# Designing a minibinder against shikimate kinase

How do you grip a surface where greasy side chains sit right beside charged ones? This site on shikimate kinase from a Marinimicrobia bacterium mixes methionines, isoleucines and a phenylalanine with acidic residues, serines and an arginine. A binder has to cover the nonpolar parts without stranding polar groups away from water.

Target sequence: MYSKILKMLIDENIFLIGMMNSGKTTVGKILSKKIKLDFIDTDRQIEEIMSISISDIFDIFGERRFREMESSFFVEKSKEKGIVFSTGGGIILNDLNVNSLKNNGITILLETSIEQLIERIKINNKPLLRNSSNFKKDLSKLWKERKELYYNNADIIINNDNLSPTRTVEEIIKVLNENHKLKY

Starting minibinder, 68 residues: MGFEALEKKLRFIFKFAGDPDVEIYIERIRNAKNEEEQFDILWEVYQKLGLKISREDLRKYFDNLMRR

The predicted pose of the binder on its target:
């Protein structure tokens, strides 16, 4: 499938940012395997440490405390090298995280249209999303609040509308190779 | 090596719970006679802090943590 002799090396981290359901985890897993880096999903790591779900963390501690947990984990972990991170959708809300993105690797925005995000959420989520007009409004509001932070903090922007995860990874590798990040 | 992983986990949890008693629980885990007693102390912490998880599910996380 993919060449086993992908002779590209990267000495840094790769951070995937973007809205929930933009494909960060799926794309990140495929990418990490192809370029032979480790893979971390920040939300799953916090759940593993706490041994409770993100939803329960929000209920018990509140969003502000979750964001503090997120920064505590991410800032420290990002000091390591050779990792592809799938970050939480709100990673760019805290300046400590943003500084870590800038100092410790290459940040890639997976840009997905609201319509594609809604479609992916309907496929992957519970029937609670049947009230799609309210959900679309909420998602659009969230995007409006975050989009400048995403664009301002991305080194690379990959629009993955109508792209498979595999094709998205191919585009990422192409752009990284053009910037000489994957060559020895 | 299990103790170090449990200590790290407890320090992370208590840091954000705002509870000053973490050193008491660390000392109790350090002095525990076996892993079963360590698990019982961890379970007591989760009940004290109101962390929603079944004892069975917490045991699964604990067993995985201690195997590393």
């Amino acid at each position: 499938m993919y060449s086993k002799i992908l002779k590209m090396l990267i000495d840094e981290n790769i951070f995937l940012i973007g809205m929930m359901n933009s494909g960060k985890t799926t794309v990140g897993k495929i990418l990490s395997k192809k370029i032979k880096l480790d893979f971390i999903d920040t939300d799953r790591q916090i759940e593993e440490i706490m041994s409770i779900s993100i939803s329960d963390i929000f209920d018990i501690f509140g969003e502000r405390r979750f964001r503090e947990m997120e920064s505590s984990f991410f800032v420290e972990k990002s000091k390591e090298k050779g990792i592809v991170f799938s970050t939480g959708g709100g990673i760019i809300l805290n300046d400590l995280n943003v500084n870590s993105l800038k100092n410790n690797g290459i940040t890639i925005l997976l840009e997905t249209s609201i319509e594609q995000l809604i479609e992916r959420i309907k496929i992957n989520n519970k029937p609670l999303l049947r009230n799609s007009s309210n959900f679309k409004k909420d998602l659009s509001k969230l995007w409006k609040e975050r989009k400048e932070l995403y664009y301002n903090n991305a080194d690379i922007i990959i629009n993955n509308d109508n792209l498979s995860p595999t094709r998205t990874v191919e585009e990422i590798i192409k752009v990284l190779n053009e910037n000489h990040k994957l060559k020895y | 090596m299990g103790f170090e992983a449990l200590e790290k986990k407890l320090r992370f949890i208590f840091k954000f719970a705002g509870d000053p008693d973490v050193e008491i629980y660390i000392e109790r885990i350090r002095n525990a006679k076996n892993e079963e007693e360590q698990f019982d102390i961890l379970w007591e912490v989760y009940q004290k802090l109101g962390l929603k998880i079944s004892r069975e599910d917490l045991r699964k996380y604990f067993d995985n943590l201690m195997r590393r």

All structures and outcomes here come from computed models, not measurements. Each round makes one mutation in the running best and compares the variant with it.

## Helix 3 and the following loop

Round 1 is L to V at position 49, where the binder's leucine makes no steady contact with the target. In the presence of this mutation, predicted binding appears diminished, so L49 stays.

The valine makes no steady contact either, and although binder Y46 gains a hydrogen bond to target S51, the contacts don't explain the loss. Valine is less suited to helices than leucine and may unsettle helix 3.

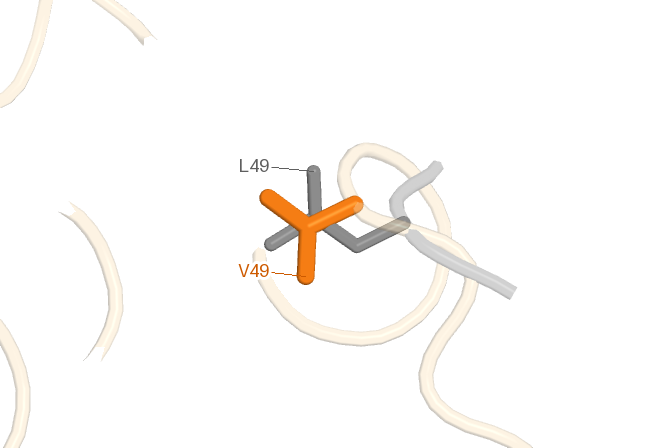
L to V at binder position 49, old side chain gray and new one orange, with no target residue (blue in these close-ups) near enough to draw. These views use one predicted model apiece and draw its polar contacts as dashes; the text follows the consensus of the predictions, so the two can differ.

Round 2 tries L to M at position 51, a binder loop residue lying against target I52, I60 and F61. The predicted effect on binding is neutral, and the running best keeps its leucine.

Methionine holds on to target I52 and F61 but loses I60, while binder I53 picks up target I52. A flexible hydrophobic side chain seems an adequate stand-in here.

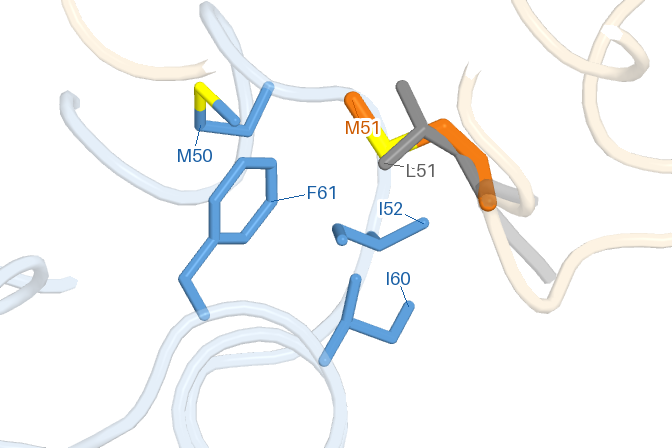
L to M at binder position 51, with target M50, I52, I60 and F61.

Round 3 is Y to E at position 46. The binder's tyrosine hydrogen bonds to the backbone of target M50 and rests on target S51. The modelled interaction suffers badly, and the mutation is dropped.

The variant has no reliable docked position. Glutamate lacks both the ring and the hydroxyl, and once charged it cannot donate a hydrogen bond to a backbone carbonyl, which may be what this spot needs.

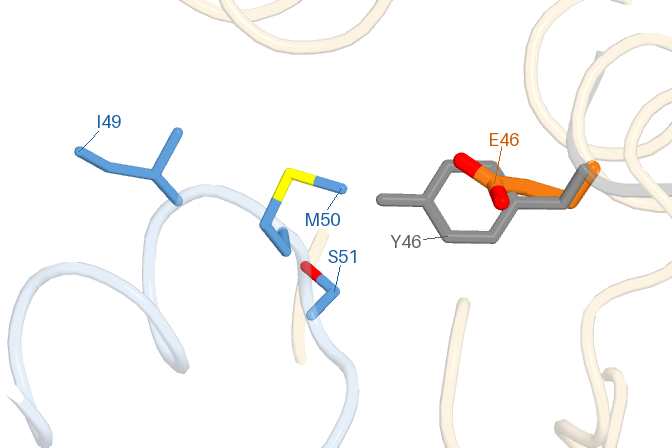
Y to E at binder position 46, overlaid on the earlier design's pose, with target I49, M50 and S51.

## Around the end of helix 1, and out to helix 4

Round 4 makes G to R at position 18, a loop glycine with no steady target contact. Given this mutation, the binder is expected to bind better, and the variant becomes the running best.

The arginine lies against target R65, while binder K15 loses its hydrogen bond to target S72. Two positive charges side by side look unpromising, but arginines can stack their flat guanidinium groups, and nearby target E68 may offset the repulsion.

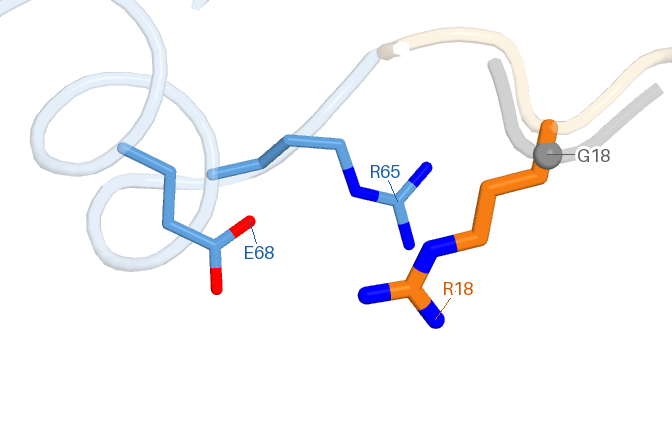
G to R at binder position 18, with target R65 and E68.

Round 5 is R to Q at position 59, in the binder's helix 4, where the arginine has no lasting contact with the target. The variant is predicted to bind about as well as the running best, so R59 remains.

Glutamine doesn't engage the target either, which probably explains why removing the charge matters so little.

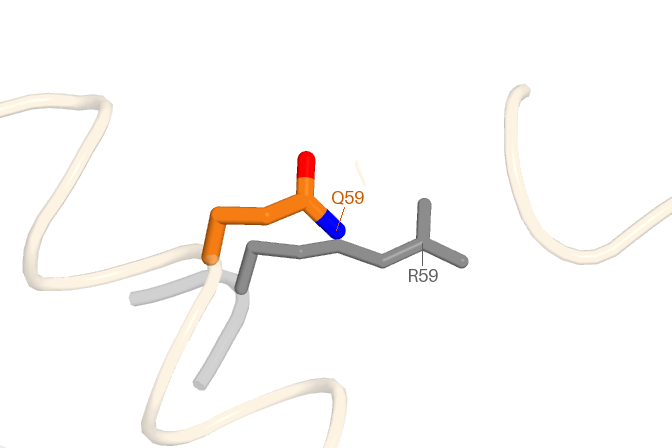
R to Q at binder position 59, with no target residue close enough to show.

Round 6 tries F to R at position 12. This helix 1 phenylalanine nestles against target I49, M50 and M69. The computed result is a large loss relative to the running best, and F12 is retained.

The model can no longer place the binder with confidence. The likely trouble is that a charged group would have to give up its water in a hydrophobic patch offering little in return.

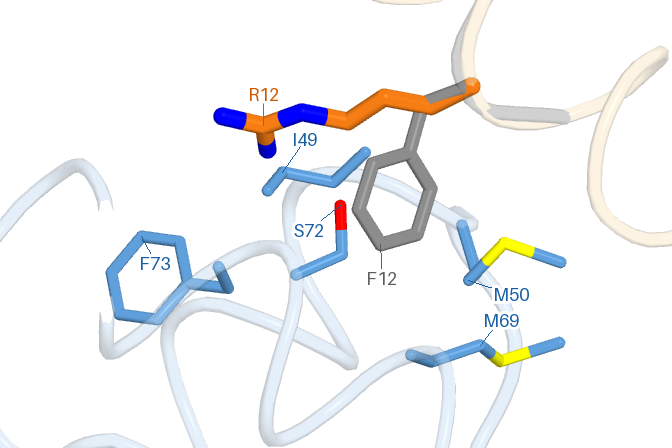
F to R at binder position 12, overlaid on the earlier design's pose, with target I49, M50, M69, S72 and F73.

Round 7 is A to E at position 17, where the binder's alanine only grazes target F61. With glutamate there, predicted binding appears sharply diminished, so the alanine stays.

No dependable pose emerges. Target R65 is nearby, but I suspect there is too little room for a larger, charged side chain beside the target's aromatic ring. A light contact need not mean free space.

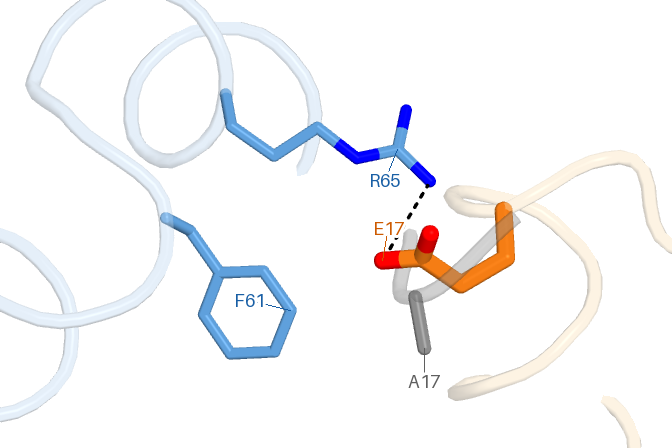
A to E at binder position 17, with target F61 and R65.

## Polar contacts and their neighbors

Round 8 makes Y to F at position 46, removing only the hydroxyl from the binder tyrosine that bonds to the target M50 backbone and leans on target S51. The predicted effect is strongly detrimental, and Y46 is kept.

As with glutamate, the docking becomes uncertain. Since the ring alone is not enough, the two variants together point to the hydroxyl and its backbone hydrogen bond.

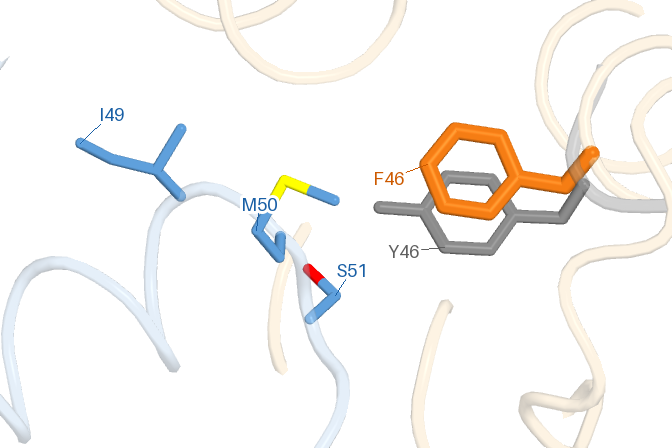
Y to F at binder position 46, overlaid on the earlier design's pose, with target I49, M50 and S51.

Round 9 is R to Q at position 18, replacing the binder arginine that lies along target R65. The modelled interaction suffers, so the arginine carries on.

Glutamine still touches target R65 and removes the like-charge pairing, yet that brings no net benefit. With both glycine and glutamine behind arginine, the advantage plausibly comes from its broad guanidinium group or its attraction to target E68.

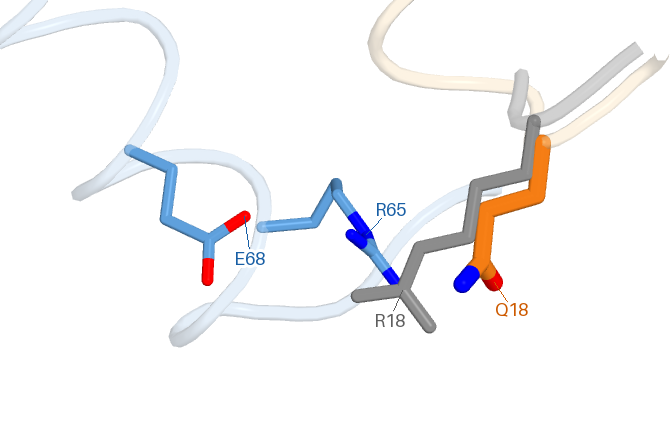
R to Q at binder position 18, with target R65 and E68.

Round 10 tries N to P at position 64, a helix 4 residue of the binder that just brushes target E48. Given proline, the binder is expected to bind much as before, and the running best is unchanged.

The proline has no steady target contact. It often disrupts helices, but this close to the chain's end any distortion may spare the main interface.

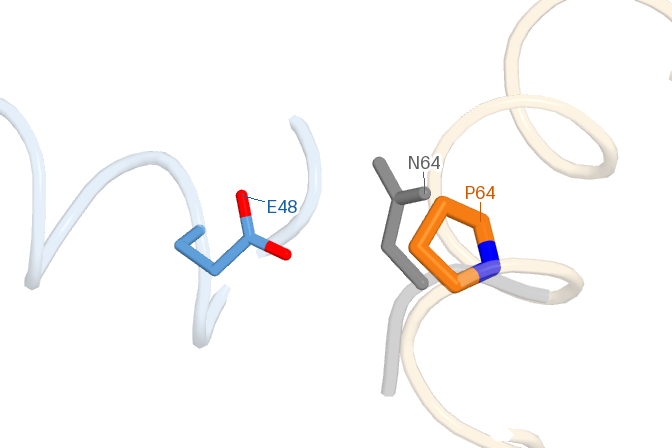
N to P at binder position 64, with target E48.

## The helix 1 face and the loop after helix 3

Round 11 is F to W at position 16. The binder's phenylalanine sits against target R65, E68, M69 and S72, and its backbone hydrogen bonds to that R65. The variant is predicted to be a far weaker binder than the running best and is set aside.

It finds no convincing pose. Tryptophan is still aromatic, but its double ring may be too bulky for a spot fitted to phenylalanine.

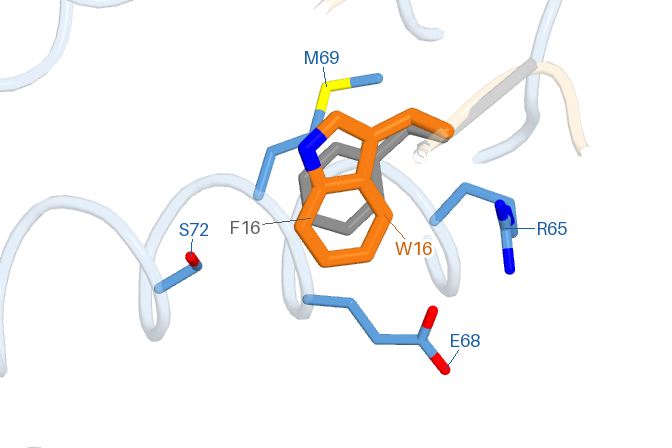
F to W at binder position 16, with target R65, E68, M69 and S72.

Round 12 makes K to P at position 52, where the binder's loop lysine only skims target I52, D56 and I60. The computed result is a gain over the running best, and the proline is carried forward.

Proline settles against those same target residues, turning glancing contacts into real packing. Its compact ring probably suits the isoleucines, and it may also stiffen the loop in a useful shape.

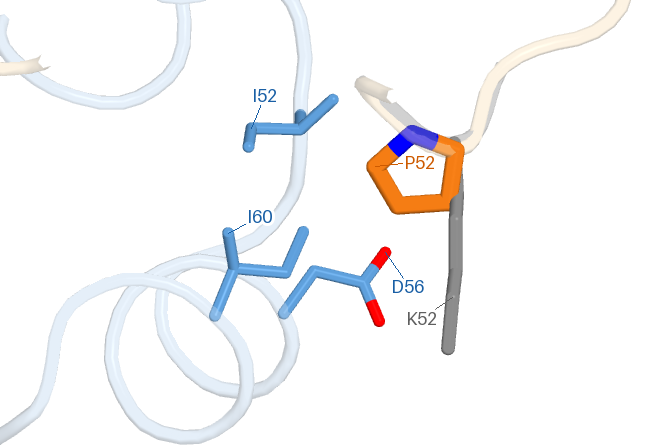
K to P at binder position 52, with target I52, D56 and I60.

Round 13 is F to H at position 16, where the binder's ring still contacts target R65, E68, M69 and S72. In the presence of histidine, predicted binding appears greatly diminished, so F16 stays.

Again the model cannot settle on a placement. Histidine is smaller and more polar, whereas tryptophan is larger, which suggests that this spot needs both the size and the nonpolar character of phenylalanine.

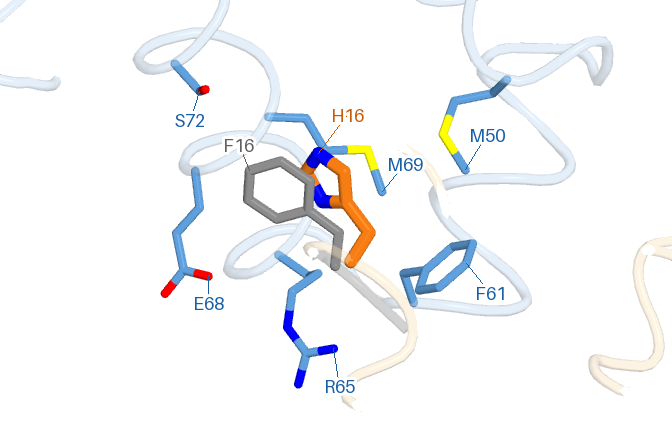
F to H at binder position 16, overlaid on the earlier design's pose, with target M50, F61, R65, E68, M69 and S72.

## Around target E48 to I52

Round 14 tries K to E at position 9. The binder's lysine hydrogen bonds to target S51 and to the backbone of target E48 and I49. The predicted effect is severely detrimental, and the lysine is retained.

No trustworthy complex results. Lysine probably donates to carbonyls exposed at the end of a target helix, where positive charge is welcome. Glutamate cannot do that and would bring negative charge toward target E48.

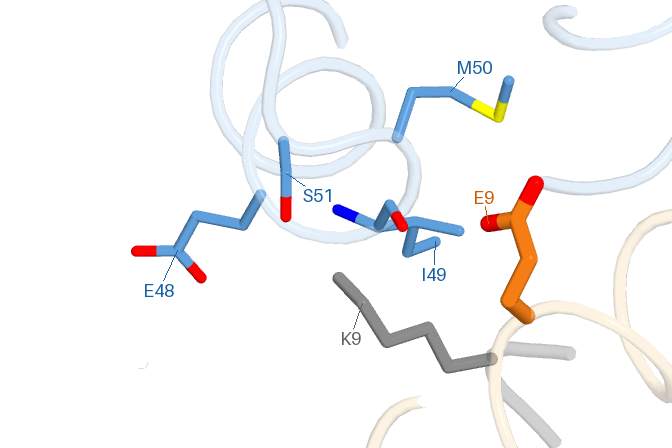
K to E at binder position 9, with target E48, I49, M50 and S51.

Round 15 is L to I at position 51, where the binder's leucine now rests on target I52 and F61. The modelled interaction suffers, and L51 stays.

Isoleucine keeps target I52 but loses F61, and binder P52 slips off target I52 and D56. Leucine and methionine both reach target F61, so branching next to the backbone likely costs reach and shifts the loop.

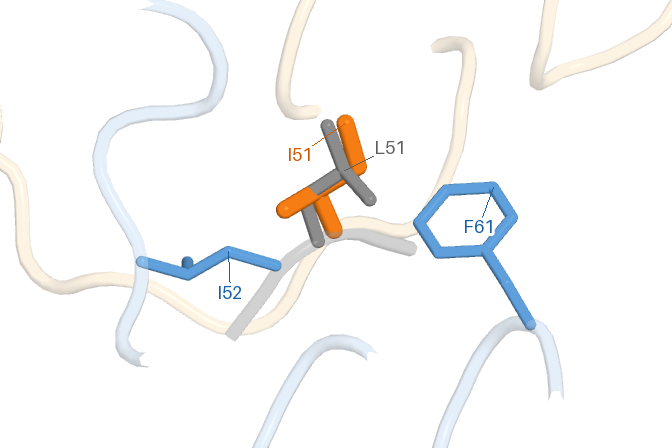
L to I at binder position 51, with target I52 and F61.

Round 16 makes Y to K at position 61, a helix 4 tyrosine of the binder lying against target E48 and S51. Given lysine, the binder is expected to bind better, and this variant becomes the running best.

The lysine touches only target S51, so the contacts alone don't explain the gain. General attraction to target E47 and E48 is plausible, though no salt bridge from this lysine is modelled.

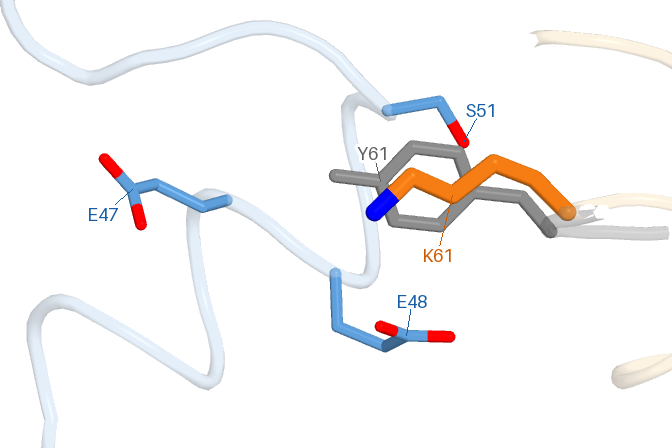
Y to K at binder position 61, with target E47, E48 and S51.

## What this target wants

The overall best combines G to R at position 18, K to P at position 52 and Y to K at position 61. It has a confidently modelled interface and is predicted to bind far better than the start. In this model, binder R18 also forms a salt bridge with target E68.

Final sequence: MGFEALEKKLRFIFKFARDPDVEIYIERIRNAKNEEEQFDILWEVYQKLGLPISREDLRKKFDNLMRR

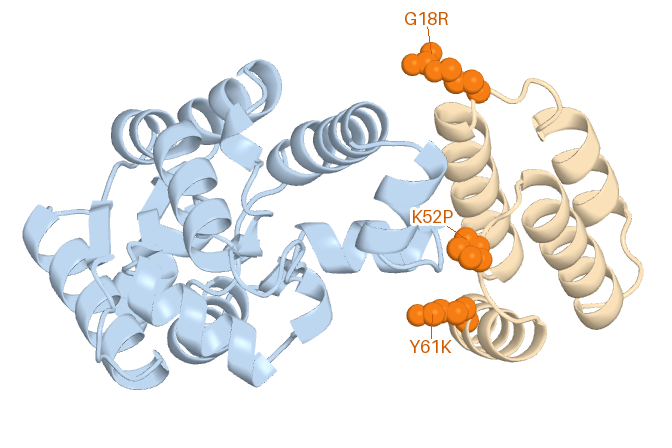
The whole final complex, target pale blue and binder pale orange, with side chains that differ from the start as orange spheres.

The predictions favor a hydrophobic center, with binder F12 on target I49, M50 and M69 and binder F16 fitted between target R65 and S72. Beside it they favor hydrogen bond donors for the target backbone from E48 to M50, supplied by binder K9 and Y46.

In the binder loop after helix 3, they favor leucine or methionine at 51 to reach target F61, and proline at 52 against target I52, D56 and I60. At the edges, they prefer arginine at binder position 18 and lysine at 61, while 59 and 64 tolerate the substitutions tried.

They argue against glutamate at binder positions 9, 17 and 46, arginine at 12, a bulkier or more polar ring at 16, losing the hydroxyl at 46, and branching next to the backbone at 49 or 51.